The target is a PAS fold-4 domain-containing protein from Pseudomonadota.

Target sequence: MNVPVSDVKPPLAAGPPGDPKALLRAMLDSVPDNVAVLDARGTIVMTNIAWRQYAIAYSPVPGQATPNSDVGVNYLEVSSRGNYPNDESGRRAVQGIRDVLSGAMEAFSLCYPCHTPDEQLWSTMTVTPLEWEGERGALVTHTDTTPRHRLNRR

Starting nanobody, numbered sequentially along the chain: QVQLVESGGGLVQAGGSLRLSCAVSGRTSRTRAVGWFRQAPGKEREFVATISWVDGSTLYADSVKGRFTISRDTAKNMVFLQMNSLKIEDTALYYCAVQVSPFSFITSSPSGYDYWGQGTQVTVSS

Predicted starting complex, target first:
Amino acid sequence: MNVPVSDVKPPLAAGPPGDPKALLRAMLDSVPDNVAVLDARGTIVMTNIAWRQYAIAYSPVPGQATPNSDVGVNYLEVSSRGNYPNDESGRRAVQGIRDVLSGAMEAFSLCYPCHTPDEQLWSTMTVTPLEWEGERGALVTHTDTTPRHRLNRR
Amino acid sequence: QVQLVESGGGLVQAGGSLRLSCAVSGRTSRTRAVGWFRQAPGKEREFVATISWVDGSTLYADSVKGRFTISRDTAKNMVFLQMNSLKIEDTALYYCAVQVSPFSFITSSPSGYDYWGQGTQVTVSS
Repeated sequence: MNVPVSDVKPPLAAGPPGDPKALLRAMLDSVPDNVAVLDARGTIVMTNIAWRQYAIAYSPVPGQATPNSDVGVNYLEVSSRGNYPNDESGRRAVQGIRDVLSGAMEAFSLCYPCHTPDEQLWSTMTVTPLEWEGERGALVTHTDTTPRHRLNRR
Repeated sequence: QVQLVESGGGLVQAGGSLRLSCAVSGRTSRTRAVGWFRQAPGKEREFVATISWVDGSTLYADSVKGRFTISRDTAKNMVFLQMNSLKIEDTALYYCAVQVSPFSFITSSPSGYDYWGQGTQVTVSS
């Protein structure tokens, strides 16, 4: 009989899953935010179900995710741009990701507009380092922060 | 399911003007940006201009600043490129492209655009 490490009581605990990759996948897919994992070059190597479902919902082709949103895509390349005199969010996002990947920063966060014609929407990107097998990658999370932004007003 | 149709190309004398249109049809409520790109024979596709559906902000290639103006009509899902003071080196096939990815930021990179039109030819003569 396995006992949970975290506390309390009981009864009933299941043993560990038989495949650690399956547990990791289940944990990642339980997160409601949109999550992607980048390798050291900024290539997406993993996404959670919220990310994939959001890409399908945004797609103009029903049932298919948008192109350029999934594993194998270099996230920095699809987001790179020149000067943007009225909106610097993309430039700051790309630089923030590079700074986390290089070790210049241990975390980066950016609130950015993602409005549709019908709604004023805001999201926050958070980037933290993720190291495995001698590589330094990043965890990228996108969270809907529209309600928080409205409370701050401006 | 998404279609982009460019129009307004043609032959024009150097110093002249043309207005290109791009009609975006299909499921488009999630459009992030619409951009114009061009490709001259023997050259790589290059960025011209883009306009954000998020806030209406614009970005121009240095080679067209001050001569070209991008604008949008969000109610009709149309994007326009007003091209003034045209030069022979503006001769190219002009493409409209749309970005719909929810996690990409608005970009001048062709690889950031998800769907492309077939293009409209602009030929500038001396």

All structures and binding effects described here come from computation, and none has been measured.

The first variant, R27T+V100L+D114W, is predicted to bind far more weakly than its parent, the starting nanobody. In the parent, Arg27 hydrogen-bonds to the backbone of target Ala57 and Ser59, Asp114 hydrogen-bonds to target Asn68, and Val100 only grazes the surface. The variant has no reliable pose, perhaps because threonine lacks arginine's reach and tryptophan cannot accept a hydrogen bond as aspartate does.

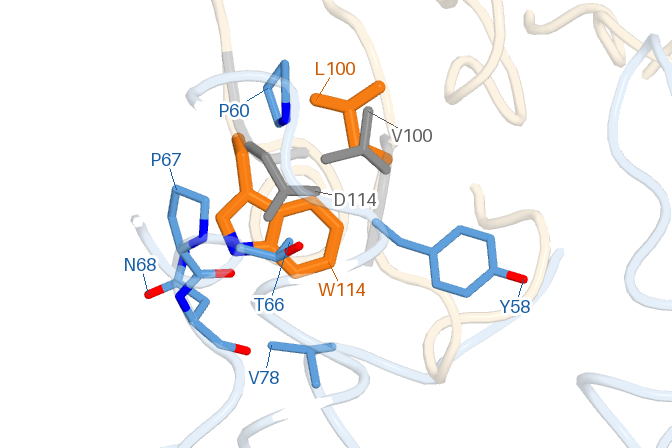
D114W and V100L near target Pro60, Pro67 and Asn68, with old side chains gray, new ones orange and target residues blue. These views use one predicted model apiece and draw its polar contacts as dashes; the description keeps to bonds found in a majority of the models.

D55S+T58N+S109L is predicted to be harmful. Ser55 removes a negative charge from beside target Asp87, Asn58 stays peripheral, and Leu109 packs against target Glu77, which serine only brushed. Relieving a repulsion and adding a contact both look favorable, so the contacts leave this loss unexplained.

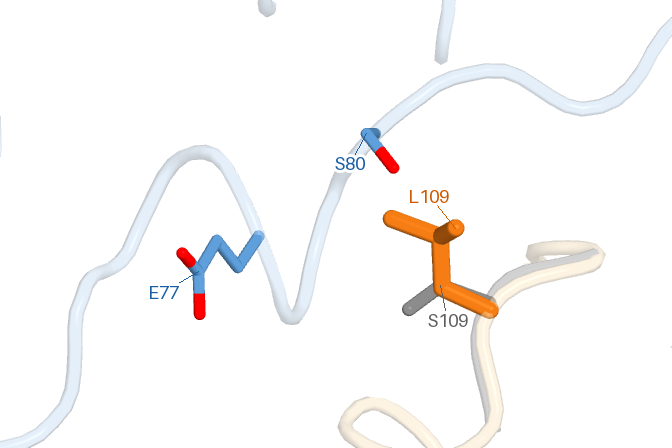
S109L beside target Glu77 and Ser80.

With V54Y+S104G+T107V, predicted binding is much weaker. Tyr54 still rests on target Pro113 and His115, and Val107 on target Ser79 and Ser80, while position 104 remains marginal. So little changes that the cause is unclear, though glycine may loosen CDR3 and valine removes a hydroxyl from polar surroundings.

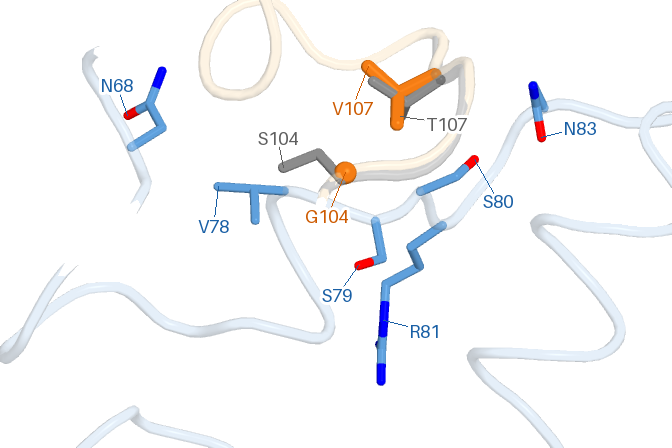
T107V and S104G near target Val78, Ser79 and Ser80.

T50R+I106Q+G112W is predicted to be very harmful. The parent's Thr50 and Ile106 both pack against target Tyr84, and Gly112 lies just within reach of target Val78. No dependable pose emerges. Long polar side chains may suit that aromatic ring poorly, or tryptophan may not fit where glycine was.

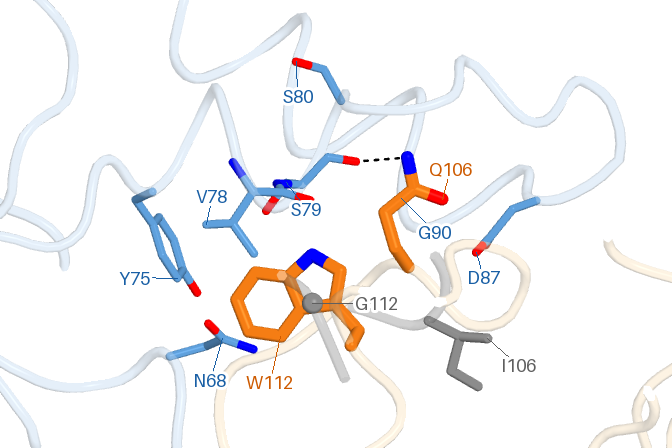
I106Q and G112W near target Val78, Ser79 and Asp87.

The variant F103T+S104Y+I106Q is also predicted to bind far more weakly. The parent's Phe103 nestles among target Asn34, Trp51, Tyr54, Tyr75 and His142, and its backbone hydrogen-bonds to Tyr75. Threonine would leave much of this aromatic pocket empty. That could explain the lack of a settled pose, although added bulk at 104 and the replacement of Ile106 may contribute.

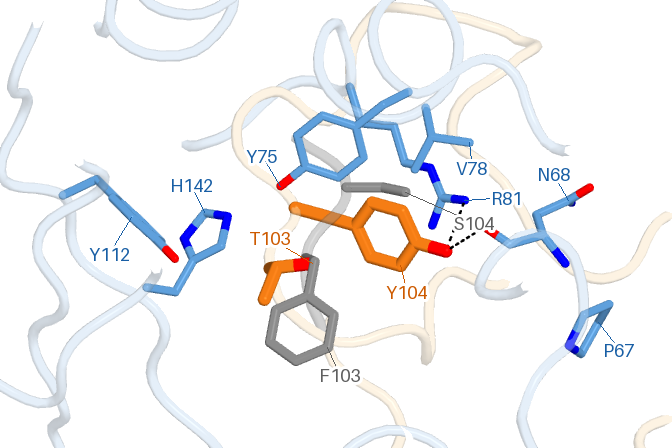
F103T and S104Y near target Asn68, Tyr75 and His142.

For V54Y+G112A+D114N, the prediction is again much weaker binding. The edits enlarge the valine resting on target His115, add a methyl near target Val78 and neutralize the aspartate bonded to target Asn68. The variant cannot be placed with confidence, so their effects are hard to separate.

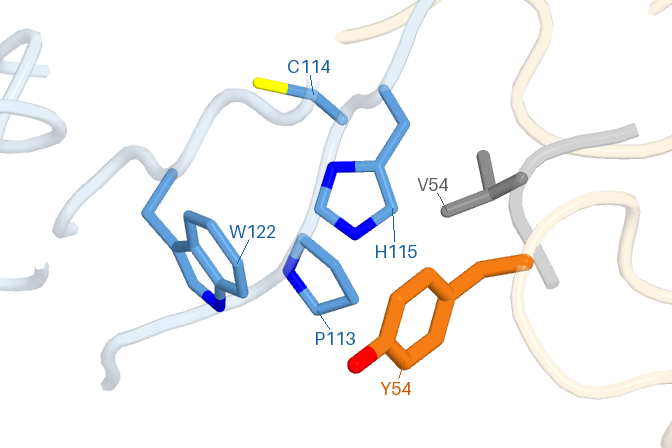
V54Y beside target Pro113, His115 and Trp122.

S101T+F103H+D114N is predicted to bind more weakly. His103 keeps the backbone bond to target Tyr75 and gains a hydrogen bond to target Asn34, but stops packing against Tyr75 and His142. Asn114 trades target Asn68 for the backbone of Pro67, and Thr101 makes no lasting contact. One reading is that a new hydrogen bond does not repay a less completely filled pocket.

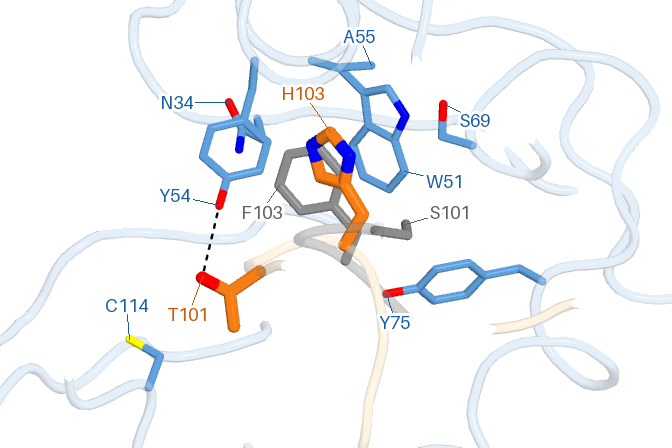
F103H and S101T near target Asn34, Trp51, Tyr54 and Tyr75.

The edits R27K+L59M+P102M are predicted to be harmful together. Lys27 retains the bond to target Ala57 but loses Ser59 and Pro60. Met102 keeps target Tyr54 and gains a backbone bond to target Tyr112, yet gives up Ala55 and Tyr58, while Met59 adds target Asn83. Arginine's multiple donors and proline's rigid ring may fit this helix and its adjoining loop better.

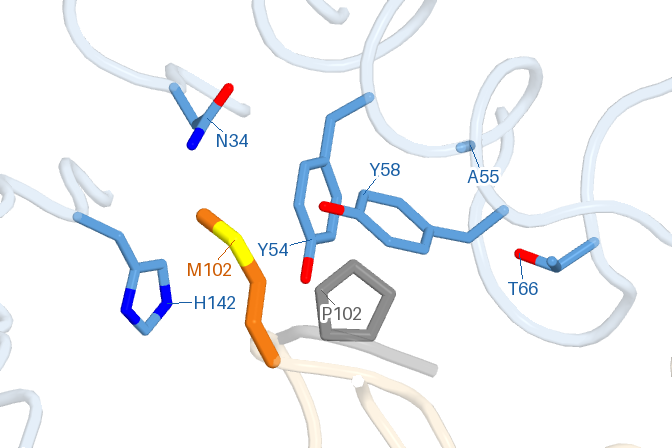
P102M beside target Tyr54, Ala55 and Tyr58.

L59V+V100Y+S108D is predicted to bind more tightly, and it becomes the parent. Val59 preserves the packing on target Tyr84. Tyr100 lies against target Pro60, which valine scarcely reached, and Asp108 turns a glancing contact into a hydrogen bond with the backbone of target Gly82. Aromatic rings pack well on proline and carboxylates readily accept backbone hydrogen bonds, so either could account for the gain.

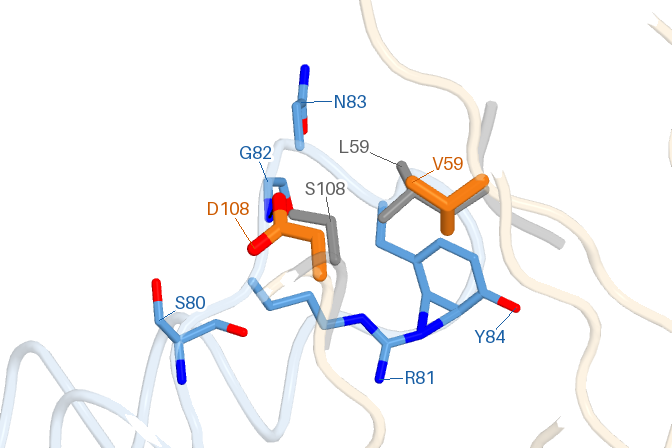
S108D and L59V near target Arg81, Gly82 and Tyr84.

Against this new parent, P102A+S109A+Y115G is predicted to be severely harmful. It trims Pro102 from the helix bearing target Tyr54, removes the hydroxyl of Ser109, a residue now bonded to the backbone of target Glu77, and strips the Tyr115 ring from target Pro60 and Pro67. No convincing pose remains, probably because so much contact goes at once.

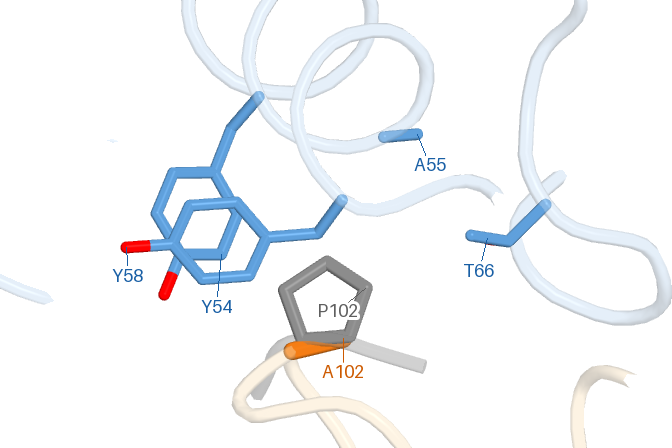
P102A beside target Tyr54, Ala55 and Tyr58.

Far weaker binding is predicted for S57M+D108H+D114T. All three original residues make hydrogen bonds: Ser57 to target Tyr84, Asp108 to target Gly82 and Asp114 to target Asn68. The variant's placement is uncertain, but the replacements plausibly lack the chemistry or geometry to keep those bonds.

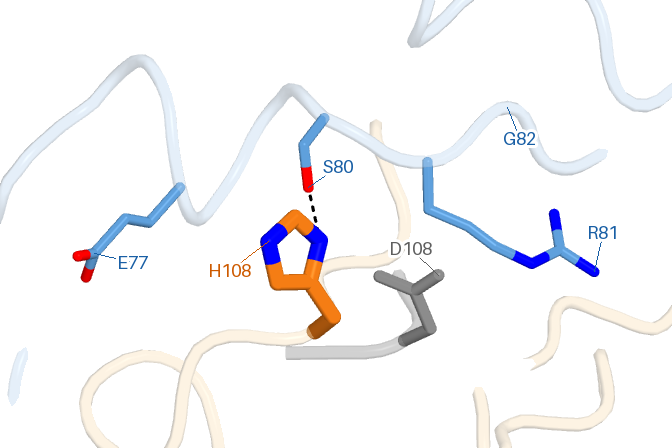
D108H near target Ser80, Arg81 and Gly82.

S52D+V54Y+D114N is predicted to bind more weakly than the parent. Tyr54 extends its packing to target Pro117 and hydrogen-bonds to target Gln120, while Asp52 finds no stable partner. Asn114 again bonds to the backbone of target Pro67 instead of Asn68. Additional contacts evidently do not guarantee a gain, and the recurring loss of the Asn68 bond is one suspect.

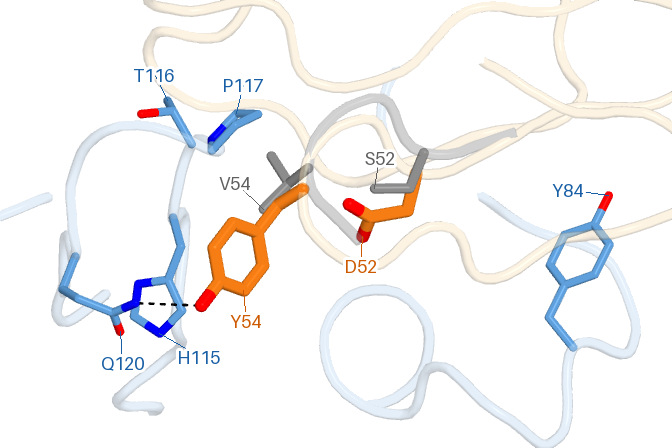
V54Y and S52D near target Tyr84, His115, Pro117 and Gln120.

R30V+V54N+S111V is predicted to be harmless, with about the same binding, and the parent is kept. Val30 loses a bond to target Ala57 but still packs on target Tyr58, and Asn54 keeps target His115 while losing Thr116. Val111 retains the contact with target Glu77 and the backbone bond to target Asn68. These positions appear tolerant, unless opposing effects cancel.

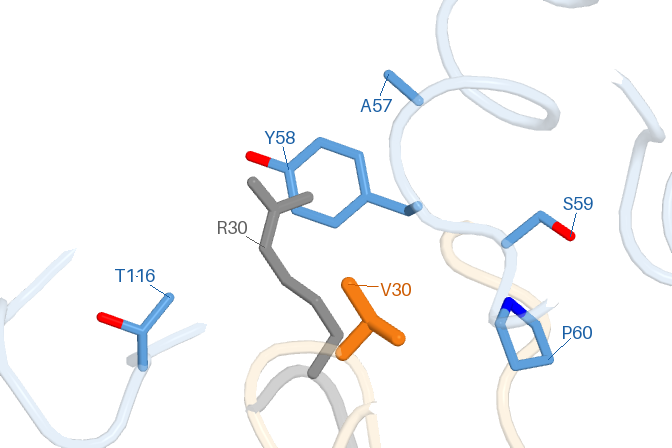
R30V near target Ala57, Tyr58 and Pro60.

The combination S52G+T58Y+S111Y is predicted to be helpful and is carried forward as the parent. Neither Gly52 nor the binder's Tyr58 holds a consistent contact, and Tyr111 only skims target Asn68, Glu77 and Val78. The backbone bond to Asn68 now comes from the binder's Tyr113, and Asp108 loses its steady bond to target Gly82. These contacts do not explain the gain, which may reflect a shift in loop shape.

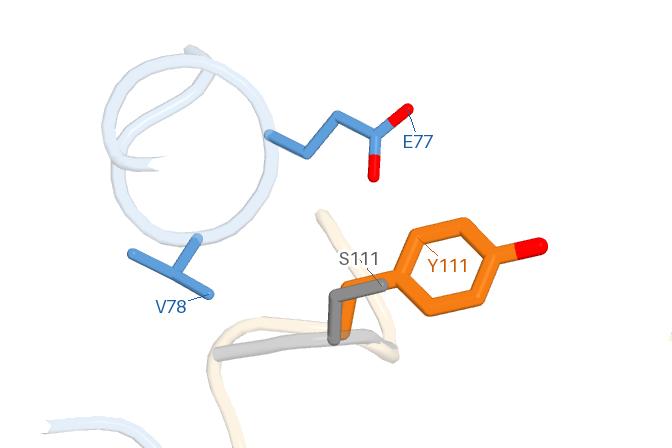
S111Y beside target Glu77 and Val78.

S109M+Y111F+D114E is predicted to bind much more weakly, and it yields no trustworthy pose. Two edits look conservative, but Phe111 drops a hydroxyl and Glu114 lengthens the side chain that meets target Asn68. Methionine also cannot match the hydrogen bonding of Ser109 to target Glu77. The spacing of these polar groups may matter.

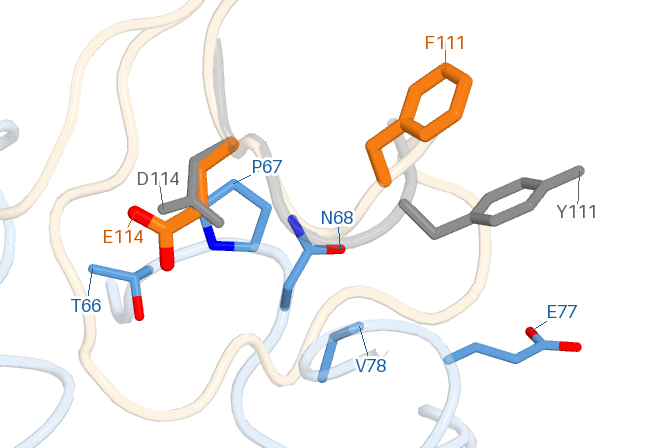
Y111F and D114E, laid onto the parent's pose, near target Pro67, Asn68 and Glu77.

F105Y+T107M+D108Y is predicted to be strongly harmful. In the parent, Phe105 packs against target Ser89, Gly90, Ala93 and Tyr112, Thr107 hydrogen-bonds to the backbone of target Ser80, and Asp108 makes only light contact. No pose is well supported. Possible causes include a hydroxyl forced into a snug site, the loss of threonine's bond and crowding at 108.

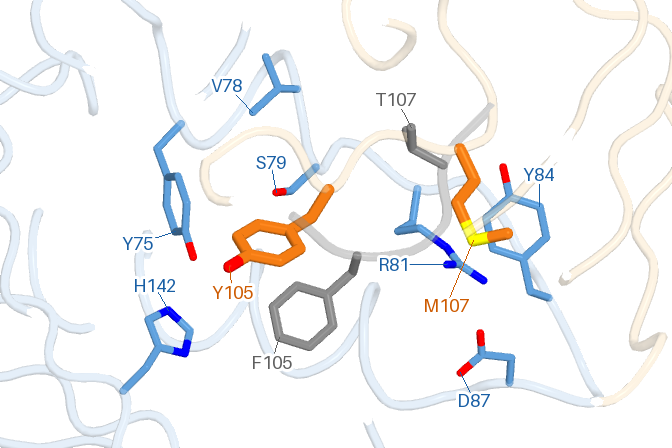
F105Y and T107M, laid onto the parent's pose, near target Val78, Ser79 and Tyr84.

The best design overall carries S52G+T58Y+L59V+V100Y+S108D+S111Y. It has a confidently modelled interface and is predicted to bind far more tightly than the starting nanobody.

Final sequence: QVQLVESGGGLVQAGGSLRLSCAVSGRTSRTRAVGWFRQAPGKEREFVATIGWVDGSYVYADSVKGRFTISRDTAKNMVFLQMNSLKIEDTALYYCAVQYSPFSFITDSPYGYDYWGQGTQVTVSS

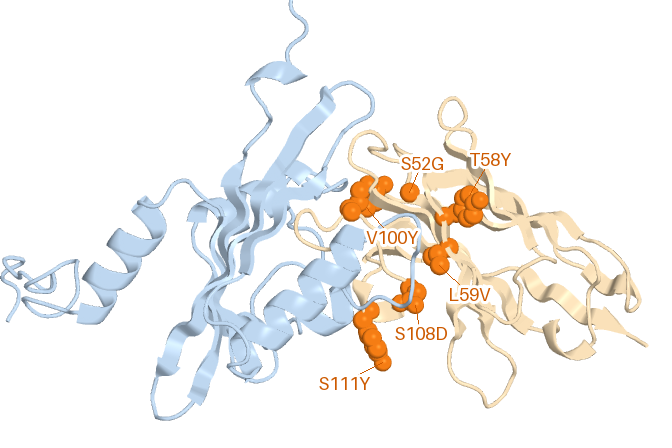
The whole final complex, with the target pale blue, the binder pale orange and side chains that differ from the start as orange spheres.

Since edits always came in groups, advice on any single position is an inference. Against this target, the predictions favor an interface carried mainly by CDR3. Phenylalanine at binder position 103 fills the pocket around target Trp51, Tyr54 and Tyr75, another at 105 covers target Gly90 and Ala93, and Pro102 fits against the helix bearing target Tyr54 and Tyr58. Tyrosines at binder positions 100 and 115 supply flat surfaces for target Pro60, and a compact hydrophobic residue at 59 suits target Tyr84.

Around this core, the predictions favor well-placed polar groups on the binder: Arg27 for the backbone of target Ala57 and Ser59, Thr107 for Ser80, Ser109 for Glu77 and Asp114 for Asn68. Gains came with edits at lightly engaged positions that left the core intact. The changes to avoid are those seen only in variants predicted to bind more weakly, notably replacing Pro102, either core phenylalanine, Thr107, Ser109 or Asp114, or introducing glutamine at 106 or tyrosine at 54.